Interviewer: A proline at the start of a helix, with a histidine on one side and a lysine on the other, marks this site on a JAB domain-containing protein from Pseudomonadota. Our starting point is a 92-residue minibinder.

The target: MMSFQLAAKQHALEQAPKESCGIVVNDEYYPCLNIADTPEDNFSIHPKDFLRARSKGKLQYIVHSHPLGQPVSEPDIIACKNTKIKWYIYLNTTDEWLIINP

The starting binder: RFPSNFNLQVFFEDDDGDDRAVVVKFSKDDRTITVYLYDEDGDVVKKAERKVVSASKIRSVMKSLLKEVLKDYSEDYEEVMEALLEQFEELQ

The predicted pose of the binder on its target:
Amino acid sequence: MMSFQLAAKQHALEQAPKESCGIVVNDEYYPCLNIADTPEDNFSIHPKDFLRARSKGKLQYIVHSHPLGQPVSEPDIIACKNTKIKWYIYLNTTDEWLIINP
Amino acid sequence: RFPSNFNLQVFFEDDDGDDRAVVVKFSKDDRTITVYLYDEDGDVVKKAERKVVSASKIRSVMKSLLKEVLKDYSEDYEEVMEALLEQFEELQ
């Protein structure tokens, strides 16, 4: 498991039952505030957290969690294609990682 | 009938290579659409909002506010607008 996955997993466990979210910049995970109206079922990265982390280097990955172990959704697939970067999704219930490629 | 609250966002890179974010927020209680533009430091540099008289007006008000907020970003405007409208249509 890569070091950013360990930090992202810790963040996901802290935020449950809300979805955690964050980004990986220069191999480092930056936790971000989830500002979705229904954060137990959705995520929306606070622009301030995203932009501050993005300014530190190369944006590599978007990371979020599914606290109930939900599979990859159609909205996740569409959003990933729009970001043009790989996404990592942590499944709290099974301690597994799902990966979406753009 | 008005939808539930929503919060849509798009990140883009302007012509100078600076990262930006646009956020469209709808508050059902206030019946208000608010659009924010963030600079690369994560600070809000433009804000526009309008109360909507009916749910059928949400899309047109959203477009009008986006046009106002993005007027200095004419080259990015179409792509950003299209992405946000796509997200809005997914809510329907």
């Amino acid at each position: 498991m890569m070091s950013f996955q360990l930090a992202a997993k810790q963040h996901a466990l802290e935020q449950a039952p809300k979805e955690s979210c964050g980004i990986v910049v220069n191999d480092e995970y930056y936790p971000c505030l989830n500002i979705a109206d229904t954060p137990e079922d959705n995520f929306s990265i606070h622009p301030k957290d995203f932009l501050r982390a993005r300014s530190k280097g190369k944006l590599q990955y978007i990371v979020h969690s599914h606290p109930l172990g939900q599979p990859v959704s159609e909205p996740d697939i569409i959003a990933c294609k729009n970001t043009k970067i790989k996404w990592y999704i942590y499944l709290n219930t099974t301690d597994e990682w799902l990966i979406i490629n753009p | 009938r008005f939808p539930s609250n929503f919060n849509l966002q798009v990140f883009f890179e302007d012509d100078d290579g600076d990262d930006r974010a646009v956020v469209v927020k709808f508050s059902k209680d206030d019946r208000t659409i608010t659009v924010y533009l963030y600079d690369e430091d994560g600070d809000v540099v433009k804000k526009a909002e309008r109360k909507v008289v009916s749910a059928s007006k949400i899309r047109s008000v959203m477009k009008s506010l986006l046009k106002e907020v993005l007027k200095d970003y004419s080259e990015d405007y179409e792509e950003v607008m299209e992405a946000l409208l796509e997200q809005f249509e997914e809510l329907q």

Where do they meet?

Designer: The binder's strands lie against that proline, P47, and the target's nearby D37, S44, I45, F50 and R54. Every structure and outcome here is a computed prediction, plausible but untested by experiment.

Interviewer: Do Y38->W and D39->N together cost us any binding?

Designer: No, predicted binding improves, and both swaps are kept. On the binder's third strand, Y38 rests against the target's P47, while the larger W38 also reaches H46. Loop position 39 only grazes the target's L51 either way. The binder's N7 gains a backbone hydrogen bond to the target's S44, and its Q9 packs against S44 and I45. This design alone cannot divide the credit between the swaps.

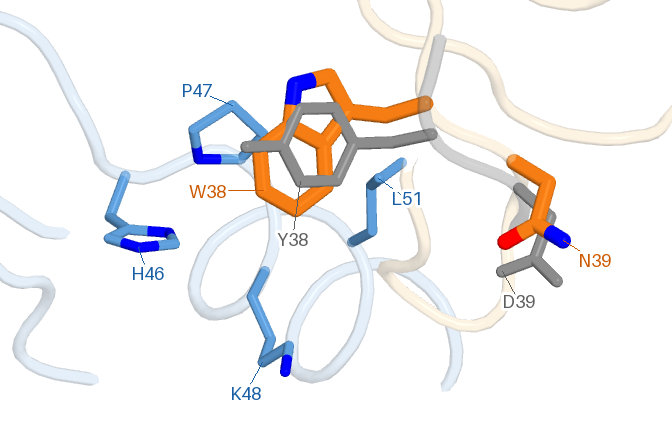
Y38->W and D39->N beside the target's H46, P47, K48 and L51, with old side chains gray, new ones orange and target residues blue. These views use one predicted model apiece and draw its polar contacts as dashes; the discussion ignores those that don't recur across predictions.

Interviewer: So if I introduce N39->Q, does binding go down?

Designer: Yes, it is predicted to drop sharply against the best design so far, and the model finds no convincing placement for the binder. N39 hardly meets the target's L51, so the contacts don't explain why one extra methylene matters so much.

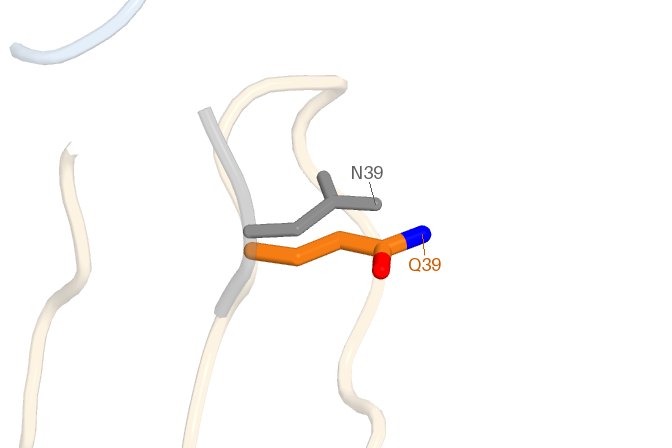
N39->Q, with no target residue near enough to be drawn.

Interviewer: Judge the design with Q9->K and E86->D: does binding drop?

Designer: Yes, steeply in the prediction, leaving no reliable pose. Q9, on the binder's first strand, hydrogen-bonds to the backbone of the target's I45. E86, on its second helix, lies against the target's I78 and forms a salt bridge with K81. Either swap could be responsible.

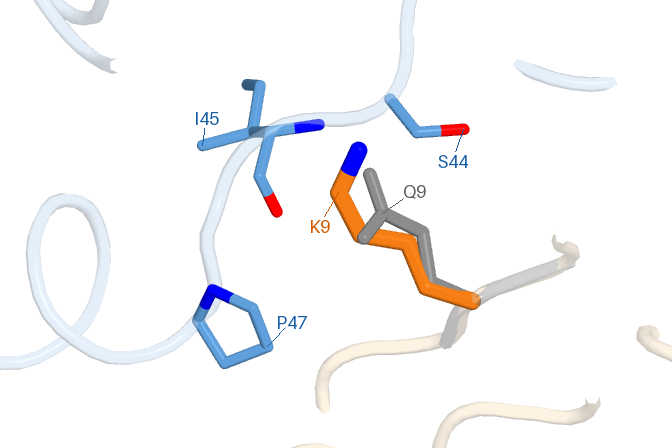
Q9->K, laid onto the earlier design's pose, near the target's S44, I45 and P47.

Interviewer: Does F11->L compromise recognition of the target?

Designer: Yes, modelled recognition suffers badly, and the docking becomes uncertain. F11, on the first strand, packs against the target's P47 and F50. Leucine is hydrophobic too, but probably lacks the reach and flat face to cover those rings.

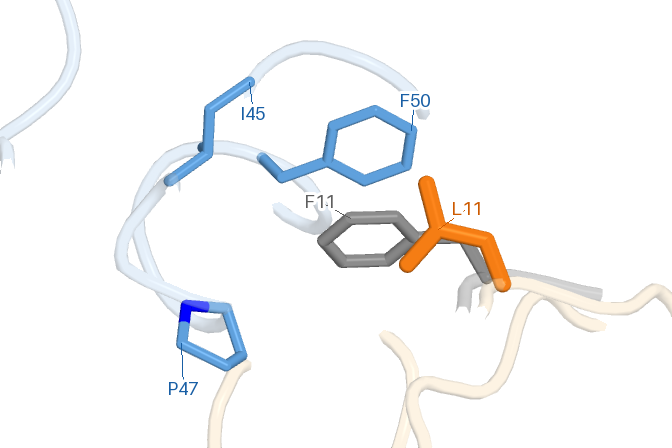
F11->L, laid onto the earlier design's pose, near the target's I45, P47 and F50.

Interviewer: True or false: E90->K would boost affinity.

Designer: False; predicted affinity goes down. On the second helix, E90 sits close to the like-charged E74 of the target, and lysine turns that into a salt bridge. The binder's D41 also gains a backbone hydrogen bond to the target's R52. But the binder's Q9, A21 and A83 lose their packing on the target's I45, P47 and N82, respectively, which may outweigh those gains.

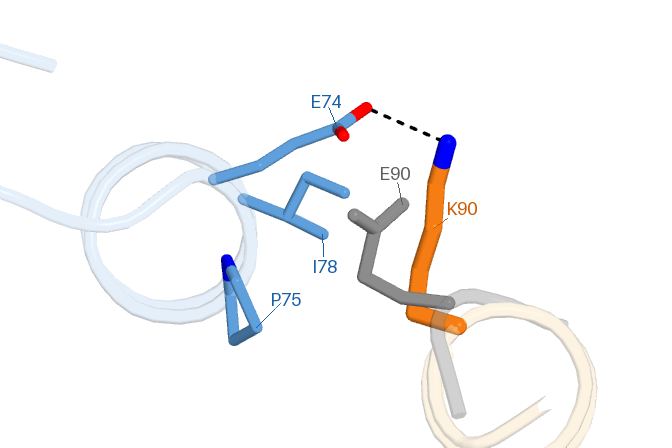
E90->K beside the target's E74, P75 and I78.

Interviewer: Does A21->L cost us anything in binding?

Designer: Yes, a large loss is predicted, with no trustworthy pose. A21, on the second strand, sits against the target's P47. Its methyl group fits a space that is probably too tight for leucine.

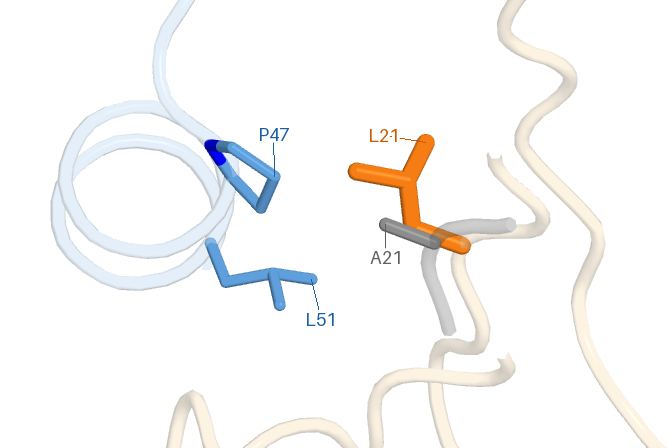
A21->L near the target's P47 and L51.

Interviewer: If I introduce E86->D by itself, does binding go down?

Designer: No, it holds about steady in the model, and E86 stays. The shorter aspartate gives up the salt bridge with the target's K81 and only brushes I78 and N82. That bridge seems dispensable, which points to Q9->K as the likely trouble in the earlier pair.

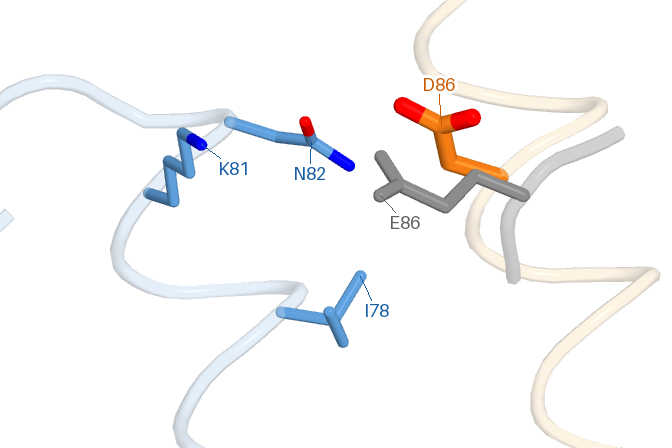
E86->D beside the target's I78, K81 and N82.

Interviewer: Judge Q9->L: does binding drop?

Designer: Yes, predicted binding falls a long way, and no dependable pose emerges. Glutamine packs against the target's S44 and I45 while hydrogen-bonding to the I45 backbone. Leucine's side chain cannot make that bond, and lysine has a different reach and a charge, so the neutral amide appears to be what fits.

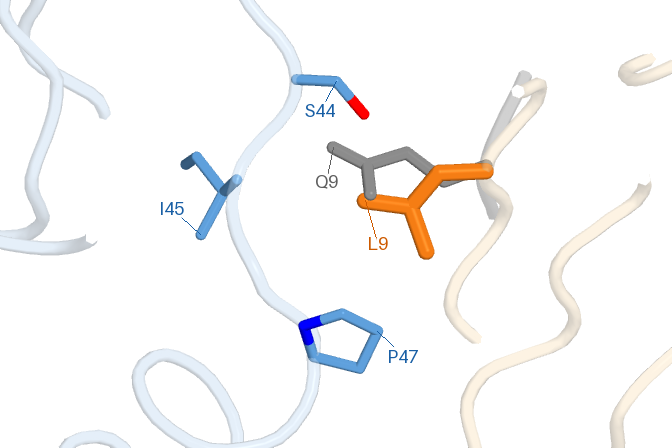
Q9->L, laid onto the earlier design's pose, near the target's S44, I45 and P47.

Interviewer: Does N5->G compromise recognition?

Designer: No, predicted recognition is essentially unchanged, and the swap is not adopted. N5, in a binder loop, rests on the target's D37, which glycine scarcely reaches. The binder's F6 gains a backbone hydrogen bond to D37, perhaps making up the difference.

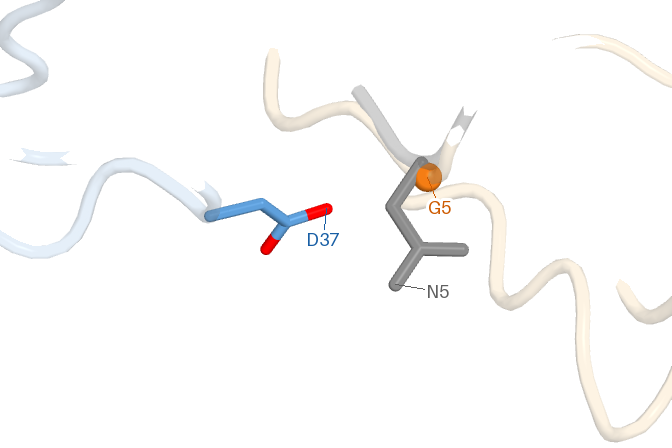
N5->G beside the target's D37.

Interviewer: True or false: E86->I would boost affinity.

Designer: False; computed affinity falls. Isoleucine loses the salt bridge to the target's K81 and makes only glancing contact with I78 and N82. Aspartate does the same without penalty, so the lost bridge alone is no explanation. This helix position may simply prefer an acidic or polar side chain.

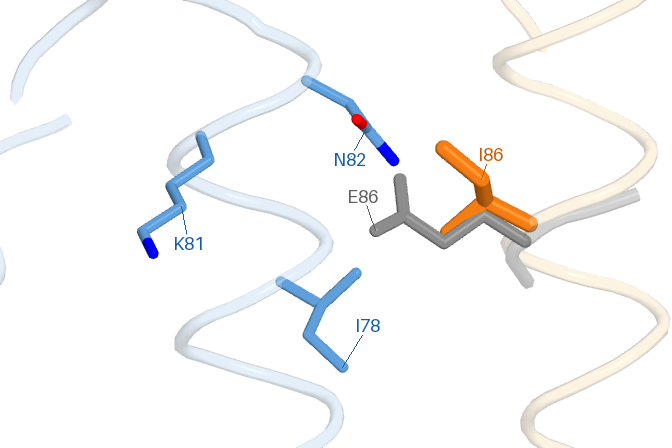
E86->I beside the target's I78, K81 and N82.

Interviewer: Does W38->M cost us binding?

Designer: Yes, heavily by prediction, and the binder no longer docks convincingly. Tryptophan spreads a rigid ring system over the target's H46 and P47. A thin, flexible methionine probably cannot replace that surface.

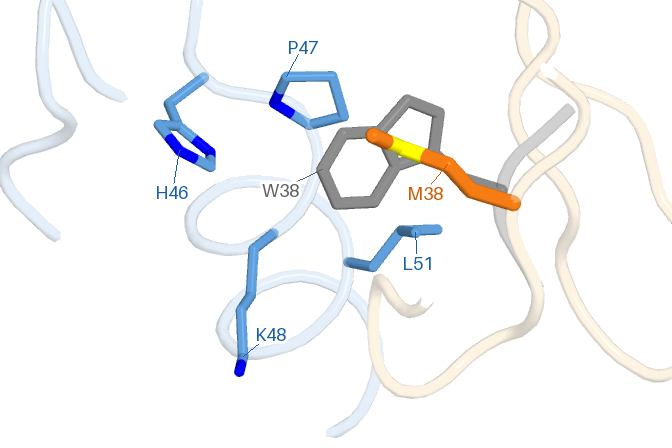
W38->M near the target's H46, P47, K48 and L51.

Interviewer: So if I introduce F11->I with D19->Y, does binding go down?

Designer: Yes, it plunges in the model, with no credible pose. The pair removes the ring that meets the target's P47 and F50, along with the second-strand acid that forms a salt bridge with its R54. The leucine result makes position 11 a suspect, but the effect of D19->Y cannot be separated.

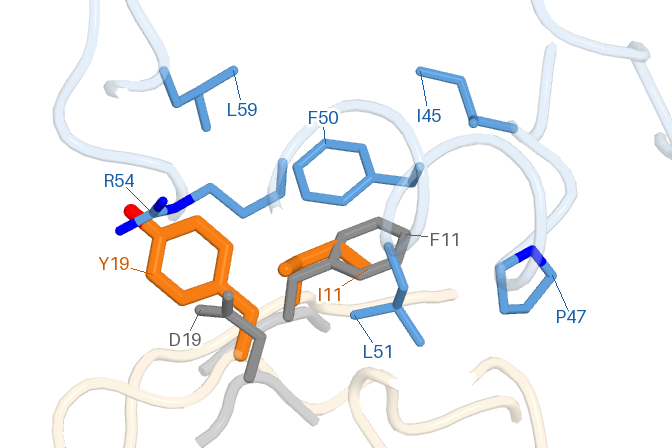
F11->I and D19->Y near the target's I45, P47, F50, L51, R54 and L59.

Interviewer: Judge Q87->L: does binding drop?

Designer: No, it is predicted to climb, making this the best design so far. On the second helix, Q87 just skims the target's N82, whereas leucine packs against I78. That hydrophobic pairing plausibly accounts for the gain, even though the binder's F11 loses its packing on P47.

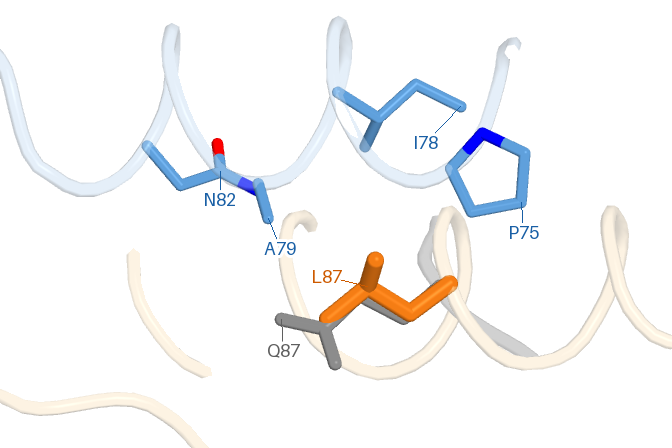
Q87->L beside the target's P75, I78, A79 and N82.

Interviewer: Does F6->R compromise recognition?

Designer: Yes, predicted recognition weakens. F6, on the first strand, has only a faint contact with the target's D37. Arginine brushes D37 and N42 without forming a salt bridge, and the binder's N7 loses its backbone hydrogen bond to the target's S44. The swap may unsettle the strand.

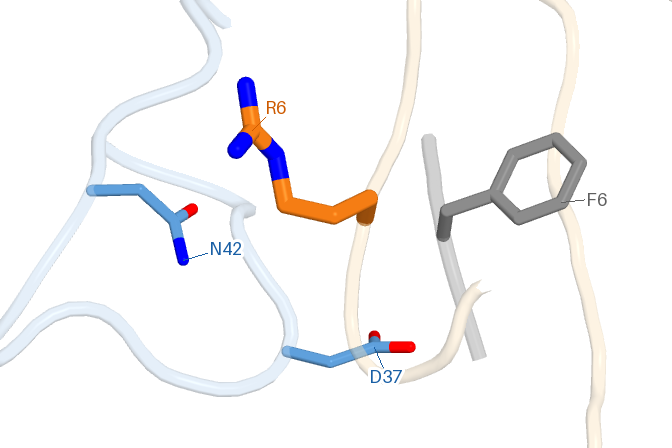
F6->R beside the target's D37 and N42.

Interviewer: True or false: A83->N would boost affinity.

Designer: True, modelled affinity goes up, and we carry N83 forward. At this second-helix position, both alanine and asparagine lie against the target's N82. An amide may suit that polar neighbor better, but the contacts show no clear cause.

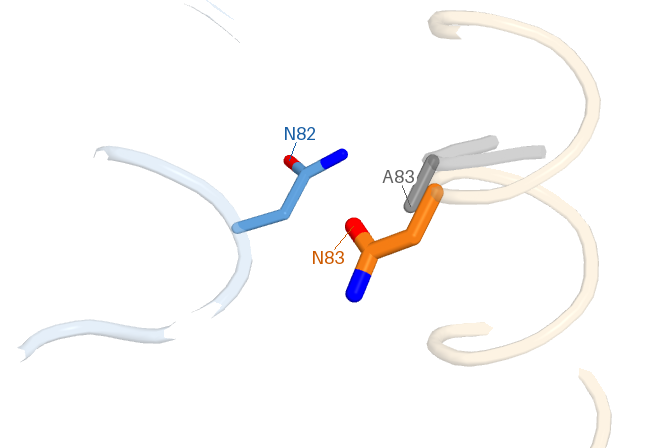
A83->N beside the target's N82.

Interviewer: Does going back with W38->Y cost us anything?

Designer: Yes, a great deal of predicted binding is lost. Tyrosine keeps the target's P47 but lets go of H46. The binder's Q9 also stops packing on I45, and a new backbone hydrogen bond from its D41 to the target's R52 does not compensate. With N39 unchanged, this isolates the value of tryptophan and suggests that an aromatic ring needs breadth here.

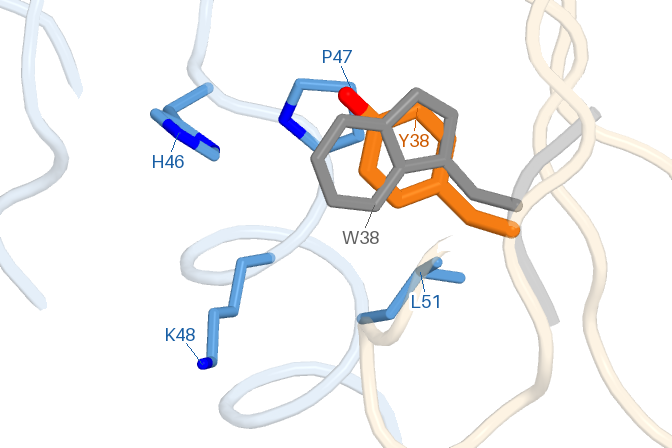
W38->Y beside the target's H46, P47, K48 and L51.

Interviewer: And if I introduce N7->I, does binding go down?

Designer: No, it is predicted to go up, and the swap is kept. N7, on the first strand, makes a backbone hydrogen bond to the target's S44. Isoleucine instead packs against S44 and I35. Its branched, hydrophobic side chain suits a strand and probably gains by covering I35.

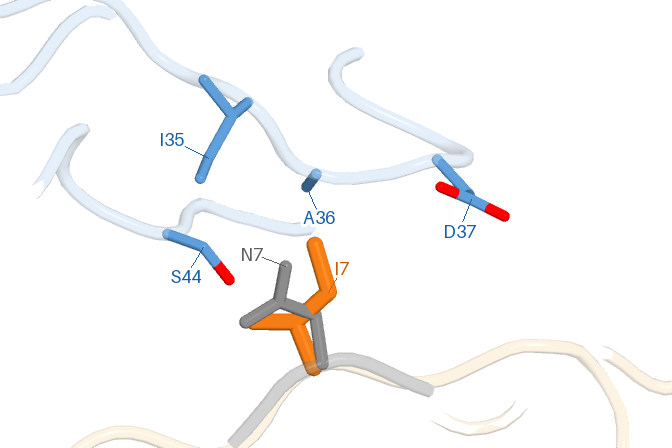
N7->I beside the target's I35, A36, D37 and S44.

Interviewer: Which design comes out best overall?

Designer: That one, which combines N7->I, Y38->W, D39->N, A83->N and Q87->L. It is predicted to bind far better than the start, with a confidently modelled interface.

Its sequence: RFPSNFILQVFFEDDDGDDRAVVVKFSKDDRTITVYLWNEDGDVVKKAERKVVSASKIRSVMKSLLKEVLKDYSEDYEEVMENLLELFEELQ

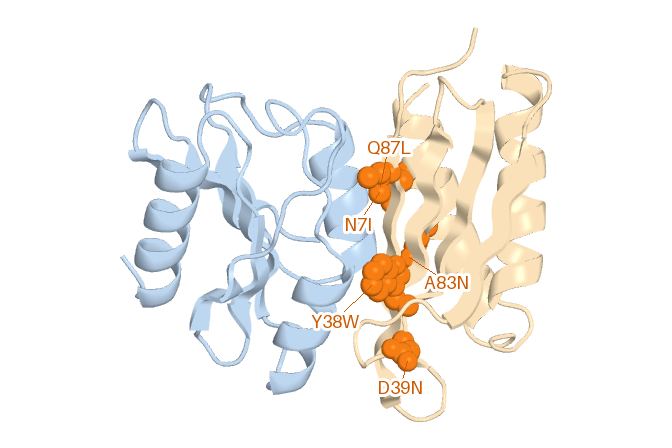
The whole final complex, with the target pale blue, the binder pale orange and the side chains that differ from the start as orange spheres.

Interviewer: So what does this target want from a binder?

Designer: The predictions favor a close fit across two patches. On the binder's strands, that means a broad tryptophan at 38 over the target's H46, P47 and K48, phenylalanine at 11 against F50, and glutamine at 9 for the I45 backbone. Isoleucine at 7 covers the target's I35, and position 21 is best left small. The binder's D19 pairs with the target's R54, though it is never tested alone.

On the binder's second helix, they favor leucine at 87 against the target's I78 and A79, asparagine at 83 beside N82, and an acid of either length at 86.

They argue against smaller side chains at binder positions 11 and 38, leucine at 9 or 21, isoleucine at 86 and glutamine at 39. They also discourage adding positive charge at 6 or 90 just because a target acid is nearby: even a new salt bridge can come with lost packing elsewhere.